# A helical minibinder against a winged helix-turn-helix domain

A tyrosine on one of the target's strands was the landmark of this site, with a large ring for nonpolar contact and a hydroxyl for hydrogen bonding. Around it lay small polar residues, glycines and several arginines. The target was a winged helix-turn-helix domain-containing protein from an unclassified Streptomyces, and the binder was a 72-residue helical miniprotein. All structures and effects described here came from a prediction model, and real binding may differ.

Target sequence: MPTLPRLPRYLTTSIARRLNCSQADYVEIDRSQPHWPQVAAEVRRRIAAGTYRPGERLPGTVTLAAEFDVSQSTASRALASLRADGLVYVVSGRGYFAAEAPSSNESTGQSHD

Starting binder: SRREAIIRFAEQQVSDFASLFKEAKKNGDKETIELLKIDVHSNFYDKFPDASESEIKLFGETLEEKVKELLQ

Computed backbone of the complex, before any changes:
Amino acid sequence: MPTLPRLPRYLTTSIARRLNCSQADYVEIDRSQPHWPQVAAEVRRRIAAGTYRPGERLPGTVTLAAEFDVSQSTASRALASLRADGLVYVVSGRGYFAAEAPSSNESTGQSHD
Amino acid sequence: SRREAIIRFAEQQVSDFASLFKEAKKNGDKETIELLKIDVHSNFYDKFPDASESEIKLFGETLEEKVKELLQ
């Protein structure tokens, strides 16, 4: 049974990483390389880890941009790439949702635009 | 007011994505315009997770209006 969270995840992560590392070296992107593929890779990892369950709405570009310290346009590009790869799907007027396992790809209801 | 906050959020979102909207319009890329609106809607639900149907409608109508104004 889950208990109430103590602090918001983004605030807790920032504070905890500062306390646990001798350097401020947590999930940070390489600013000298394109940013959006790195954001996409982390979101993909979260989907694989079950942080976003199939059918669950993903955080929007404001939230993702804040977590990675990138622009909303960078976060938008990352989500579009995940959609192109079939890892997320869009629902018009709703946002992005984590895609289901391969057997769900045979379903017609959610993959129609 | 909450209504005003929703309208201002729509304005801020269009402003934040303005260059992407304009570039997509310039390229005739209607699909990208629709995906950018998806991004904005997703941000709306993050900001206002308990929005009523009327508030969702207000946001959507405001978004369409502001995008149309931007891309004239």

The binder's second helix made most of the starting interface, running from the target's Arg83, past that tyrosine (Tyr96), to the loop holding Arg57. From its first helix, Phe17 and Leu20 rested on the target's Gln72 and Ser73. Every edit below was made in the binder, and each variant was compared with the running best, initially the starting design.

## Along the binder's second helix

Glu31→Gln + Leu35→Met + Ile38→Val + Asp46→Arg was predicted to bind worse. Glu31 had formed a salt bridge with the target's Arg83, Leu35 had leaned on the same arginine, and Ile38 had covered the target's Val90, Ser92, Gly95 and Tyr96. Asp46 had hydrogen-bonded to the target's Gly60 backbone and Thr63. The variant could not be placed reliably, so its new contacts were unknown. Removing two acids and adding a base plausibly suited this arginine-rich surface poorly, though no single edit could be blamed.

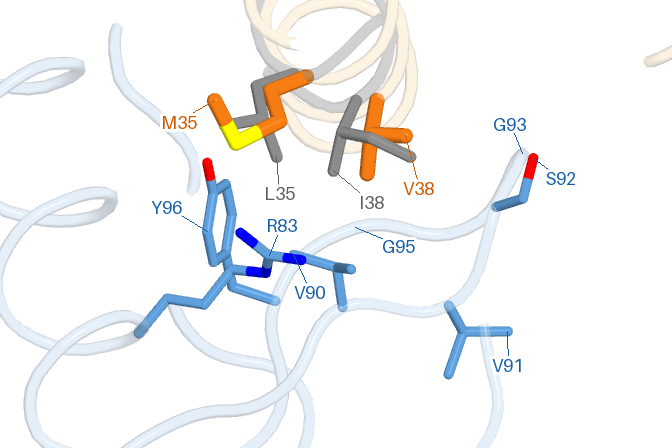
Ile38→Val and Leu35→Met laid onto the earlier pose near Arg83, Val90 and Tyr96, with old side chains gray, new ones orange and target residues blue. Throughout, dashed lines are the polar contacts of just the one model drawn; the text follows the consensus of the predictions, so the two can differ.

With Leu20→Asp + Asp39→Ser + His41→Asn + Tyr45→Ala, predicted affinity fell. Asp39 had hydrogen-bonded to the target's Ser76 and Tyr96, His41 had touched its Gly93, and Tyr45 had lain against its Arg57 and Arg94. No dependable complex emerged. Shorter side chains at these positions, together with a charge at position 20, may have left too little surface to hold the helices in place.

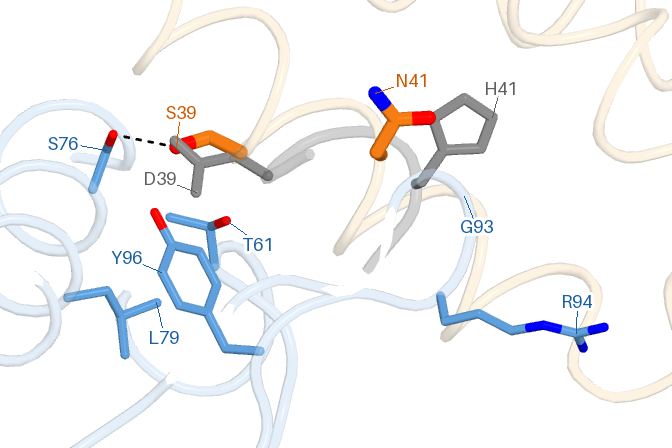
Asp39→Ser and His41→Asn beside the target's Thr61, Ser76, Gly93 and Tyr96.

Asp39→Leu alone was computed to be unfavorable. The aspartate had sat among the hydroxyls of the target's Thr61, Ser76 and Tyr96. Leucine has a similar branched shape but cannot accept hydrogen bonds, so it probably left polar groups without a partner. The binder's placement became uncertain.

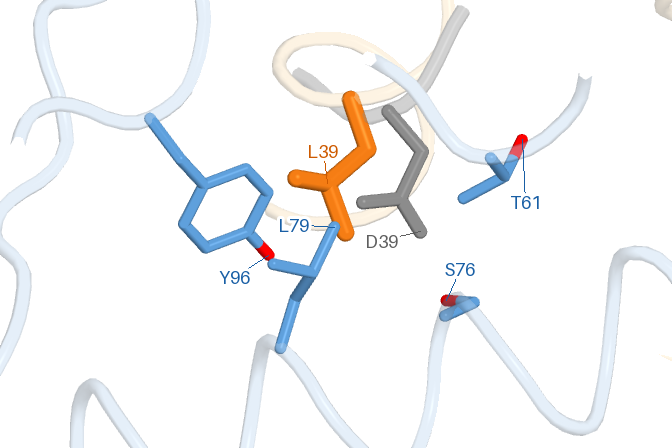
Asp39→Leu laid onto the earlier pose among the target's Thr61, Ser76, Leu79 and Tyr96.

Asp46→Leu also gave a predicted loss. Besides touching the target's Pro59, the aspartate had accepted hydrogen bonds from its Gly60 backbone and Thr63. A hydrocarbon side chain could supply neither, which may explain why the model found no clear binding mode.

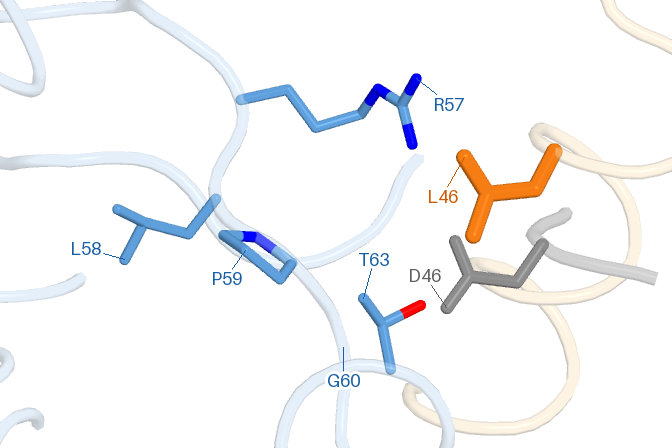
Asp46→Leu near the target's Arg57, Pro59, Gly60 and Thr63.

The modelled interaction got weaker with Glu31→Arg + Asp39→Glu. The first edit put a positive charge where an acid had paired with the target's Arg83, while the second kept the acid near its Ser76 and lengthened it. Charge repulsion was a reasonable suspect, but the geometry was unresolved and the two effects could not be separated.

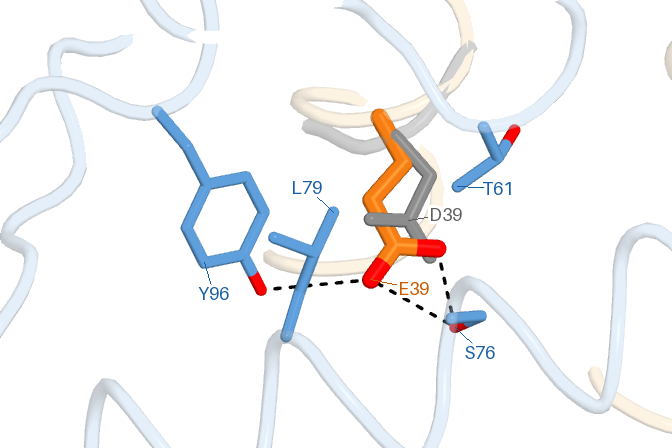
Asp39→Glu with the target's Thr61, Ser76 and Tyr96.

Leu35→Ile lowered predicted affinity. Leucine had rested against the target's Arg83, and its isomer yielded no trustworthy arrangement. Isoleucine branches closer to the backbone and is somewhat less comfortable in a helix, so shape may have mattered here as well as hydrophobicity.

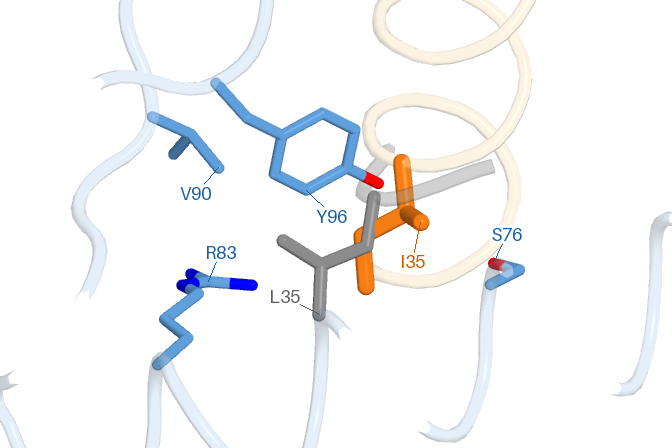
Leu35→Ile near the target's Arg83, Val90 and Tyr96.

## Facing the target's strands and loops

Leu35→Phe + Tyr45→His left predicted affinity about the same. Phe35 still lay on the target's Arg83, and His45 kept the tyrosine's contacts with Arg57, Arg94 and the Gly93 backbone. The binder's His41 and Ser42 gained hydrogen bonds to the target's Gly93 and Arg57, respectively. Meanwhile the Glu31 salt bridge disappeared, along with the contacts from Ile38 to the target's Ser92 and from Asp39 to its Ser76. These changes may have cancelled out, and the starting design remained the running best.

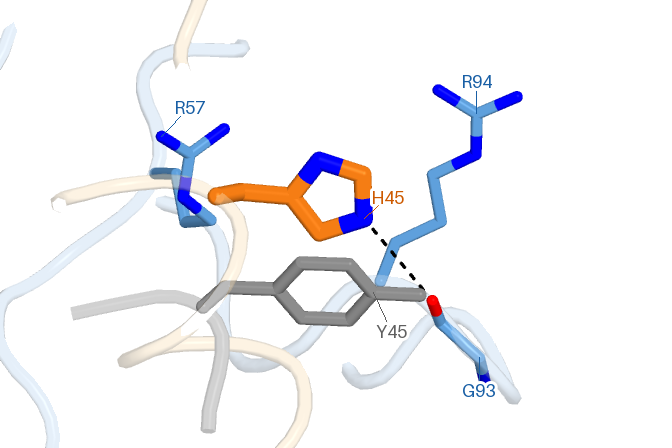
Tyr45→His beside the target's Arg57, Gly93 and Arg94.

Ile38→Val + Asp39→Glu + His41→Tyr + Ser42→Gly produced a large predicted gain and became the running best. Val38 gave up the target's Ser92 but stayed on Val90, Gly95 and Tyr96. Glu39 kept the hydrogen bond to the target's Ser76 and now lay against Tyr96 instead of hydrogen-bonding to it. Tyr41 reached the target's Arg94 as well as Gly93. Ser42 had only grazed the target, whereas Gly42 hydrogen-bonded through its backbone to Arg57. Elsewhere, the binder's Leu35 picked up the target's Val90, and its Asn43 lost a hydrogen bond to Gln72.

Smaller side chains at 38 and 42 may have let the helix settle closer, although no edit could be credited alone. Val38 and Glu39 had each appeared in a weaker variant, a reminder that a combined result says little about its parts.

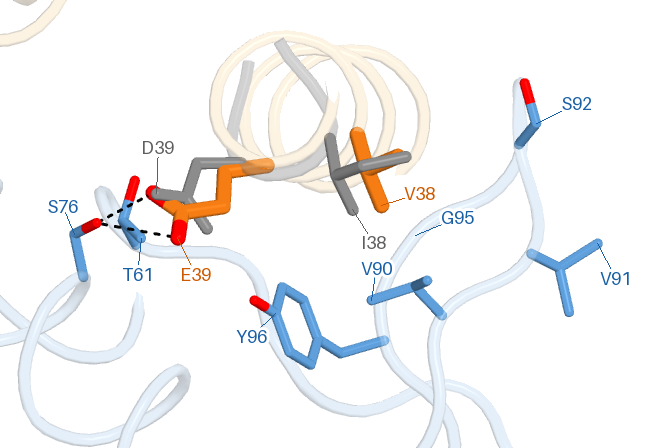
Ile38→Val and Asp39→Glu near the target's Thr61, Ser76, Val90 and Tyr96.

Val38→His + Asp46→Glu was predicted to bind much worse. Valine had fitted against the target's Val90, Gly95 and Tyr96. Asp46 by now had a salt bridge to the target's Arg57 in addition to its hydrogen bonds with Gly60 and Thr63. The model could not settle on a complex. A polar ring may have crowded the valine's position, or the longer acid may have overshot its partners.

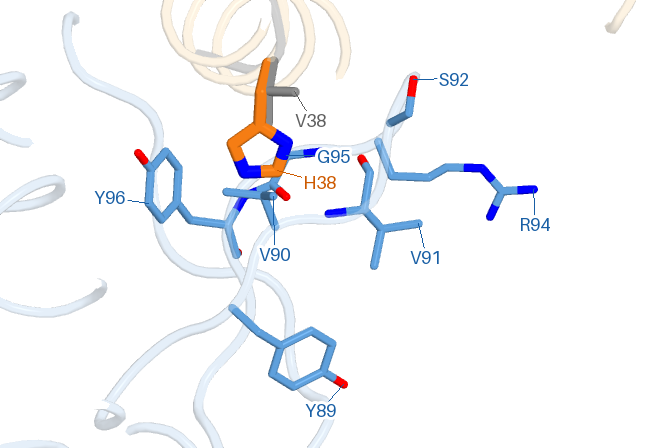
Val38→His laid onto the earlier pose beside the target's Val90, Gly95 and Tyr96.

Ser54→Asp made no appreciable difference to predicted binding and was not kept. Neither residue, on the binder's third helix, held a lasting contact with the target. Extra negative charge away from the interface seemed to offer little.

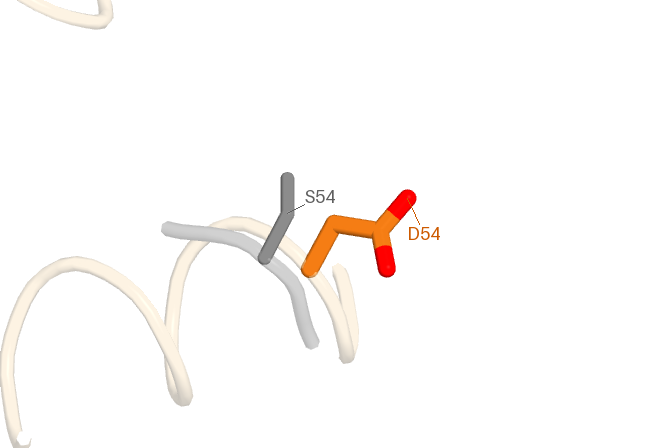
Ser54→Asp, with no target residue close enough to draw.

Predicted affinity fell sharply with Glu39→Asp + Tyr41→Lys + Asn43→Glu + Tyr45→Phe. Asn43 had hydrogen-bonded to the target's Thr61 and to the backbone of Thr61 and Val62, and glutamate would change both its reach and its ability to donate a hydrogen bond. Lys41 put a positive charge where a ring had lain on the target's Arg94. The other edits shortened the acid at 39 and removed the hydroxyl at 45. With no reliable structure, the cause stayed open.

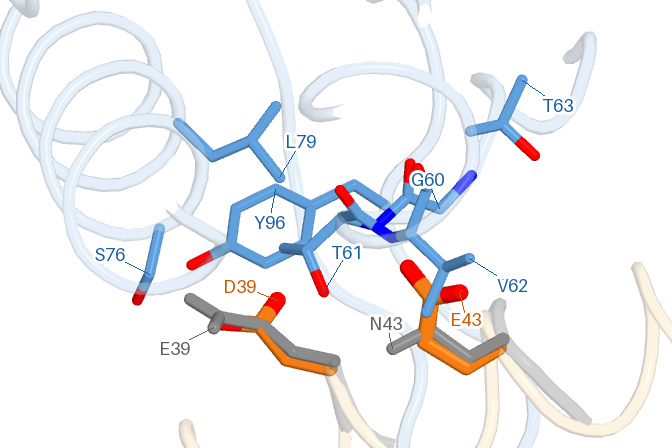
Glu39→Asp and Asn43→Glu laid onto the earlier pose near the target's Thr61, Val62, Ser76 and Tyr96.

Tyr45→Asp was computed to be strongly unfavorable. The tyrosine had rested on the target's Arg94 and hydrogen-bonded to its Gly93 backbone. An acid might look attractive near arginines, yet the variant had no well-defined placement. Arginine also offers a flat surface, and a ring probably made better use of it than a short carboxylate could.

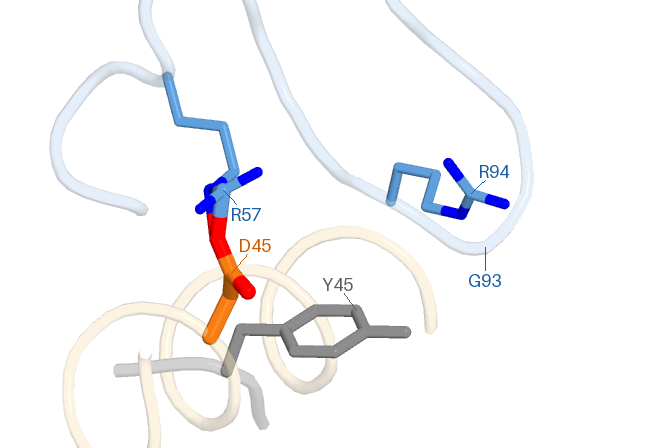
Tyr45→Asp with the target's Arg57, Gly93 and Arg94.

## The stretch facing Arg83 and Ser76

Glu31→Leu weakened the modelled interaction. The salt bridge to the target's Arg83 vanished, and leucine only brushed the arginine. This single edit suggested that the charge pair was useful in the running best.

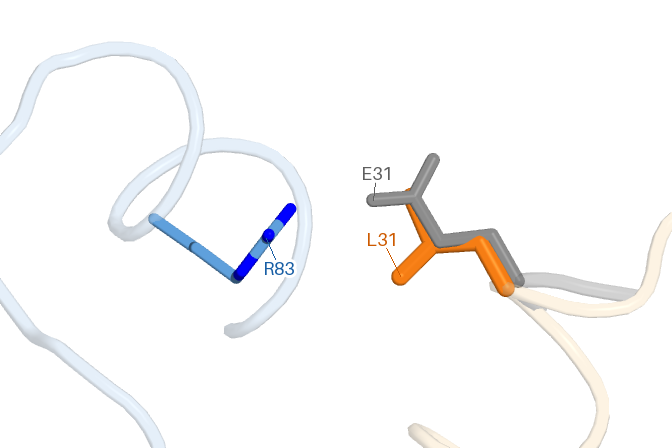
Glu31→Leu beside the target's Arg83.

A large predicted loss followed Leu35→Pro + Glu39→Asp + Tyr41→Asn + Gly42→Ser. Leu35 had spanned the target's Arg83 and Val90, and proline, which lacks a backbone NH, could have disrupted the helix there. The other edits shortened the acid facing the target's Ser76, removed the ring on its Arg94 and restored a side chain at 42. Any of these might have contributed, and the predicted complex was too uncertain to tell.

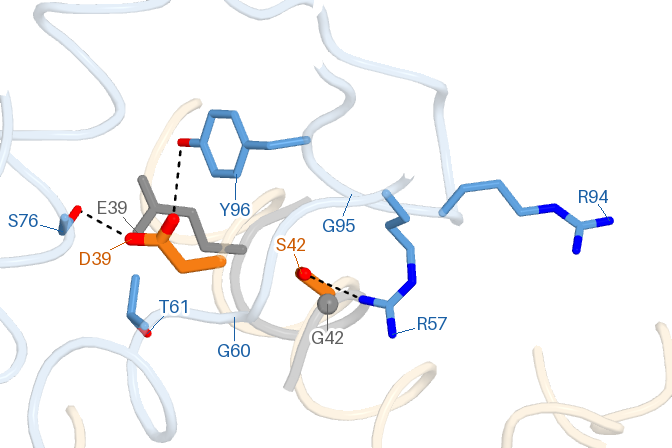
Glu39→Asp and Gly42→Ser near the target's Arg57, Thr61, Ser76 and Tyr96.

Predicted affinity held level with Leu36→Met, and the running best stayed as it was. Although position 36 belonged to the binding helix, neither side chain engaged the target consistently, which fitted the neutral result.

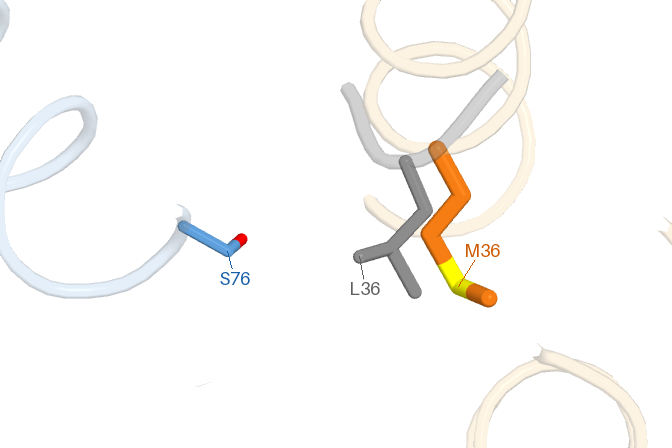
Leu36→Met near the target's Ser76.

## The first helix and the interface edges

Leu20→Met was predicted to bind better and was carried forward. In the running best, Leu20 had come to make only glancing contact with the target's Ser73, whereas methionine rested against it. The longer, more flexible side chain probably closed a small gap.

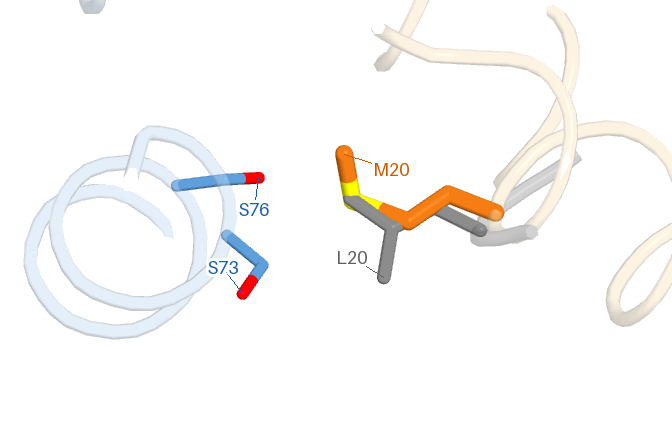
Leu20→Met with the target's Ser73 and Ser76.

With Phe9→Tyr + Tyr45→Phe, the modelled interaction got stronger, and both edits entered the running best. Phe9 had made no persistent contact, and Tyr9 just grazed the target's Val62. Phe45 gave up the hydrogen bond to the target's Gly93 but lay against Arg57 as well as Arg94. The hydroxyl at 45 thus appeared dispensable, though the gain could not be assigned to either edit.

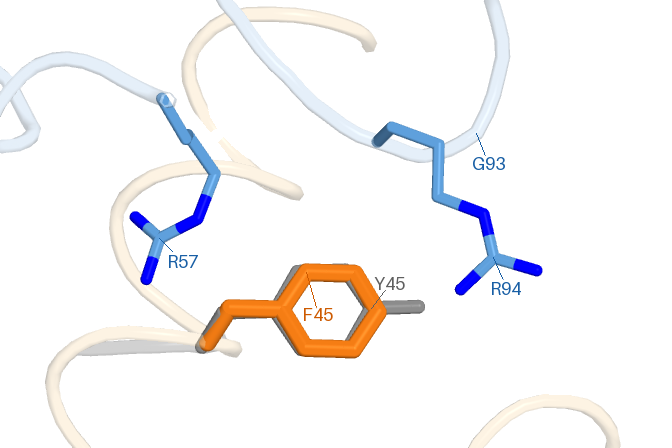
Tyr45→Phe beside the target's Arg57, Gly93 and Arg94.

Leu35→Asp + Tyr41→Phe lowered predicted affinity steeply. Phe41 kept the contacts with the target's Gly93 and Arg94. Asp35 formed a salt bridge to its Arg83, but the nonpolar contact with Arg83 and Val90 was lost, as was the binder's Glu31 salt bridge. The new charge pair seemed merely to replace the old one at the cost of packing, although the missing hydroxyl at 41 may also have mattered.

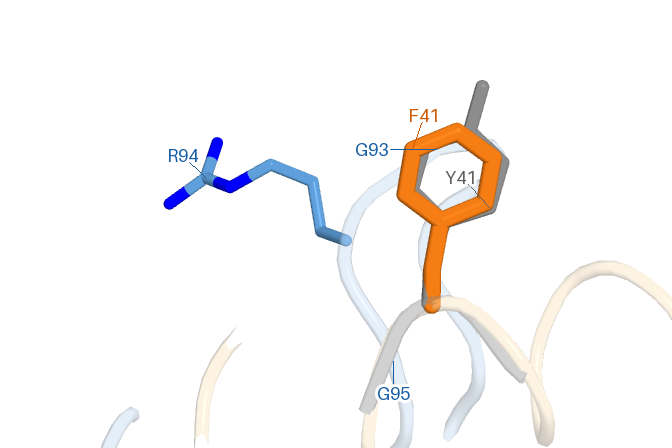
Tyr41→Phe near the target's Gly93, Arg94 and Gly95.

Glu31→Trp was predicted to bind far worse. The indole did lie against the target's Arg83, but it displaced the salt bridge. As with leucine here, nonpolar surface apparently could not stand in for the acid. The contacts did not explain why this loss was the larger one.

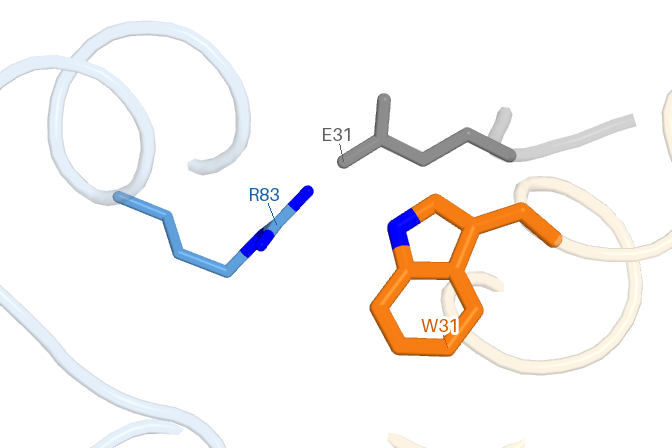
Glu31→Trp beside the target's Arg83.

## The whole interface

The best design carried Phe9→Tyr + Leu20→Met + Ile38→Val + Asp39→Glu + His41→Tyr + Ser42→Gly + Tyr45→Phe. It was predicted to bind far better than the start, with a confidently modelled interface.

Final binder: SRREAIIRYAEQQVSDFASMFKEAKKNGDKETIELLKVEVYGNFFDKFPDASESEIKLFGETLEEKVKELLQ

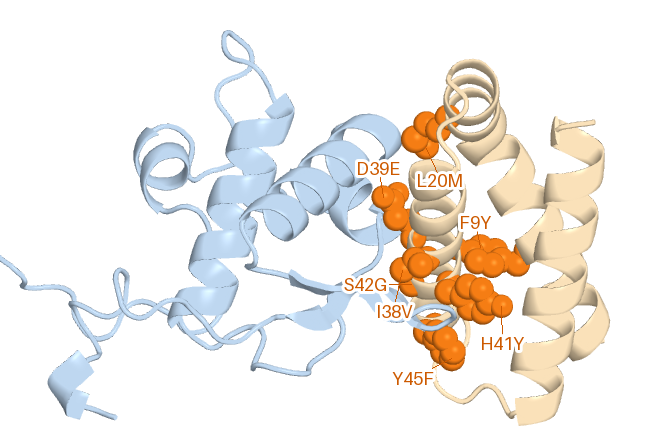
The final complex, with the target pale blue, the binder pale orange and side chains that differ from the start as orange spheres.

The predictions favored a binding helix with an acid at each end of its contact face: Glu31 for the target's Arg83, and Asp46 for its Arg57, Gly60 and Thr63. Between them, Glu39 met the target's Ser76 and Tyr96, and Asn43 hydrogen-bonded to the backbone of its Thr61 and Val62. Nonpolar contact came from Leu35 on the target's Arg83 and Val90, Val38 over its strand residues, and the longer Met20 on its Ser73. Rings at binder positions 41 and 45 lay along the target's Arg94, with glycine between them at 42. Support for Val38, Glu39, Tyr41 and Gly42 applied to them as a group.

The predictions disfavored nonpolar replacements for the acids at 31, 39 and 46, isoleucine at 35, and a short acid in place of the ring at 45. Variants that added positive charge also fared worse, though always alongside other edits. In the model, this target's arginines were best served by acids at the established charge pairs, with nonpolar and aromatic side chains lying alongside them.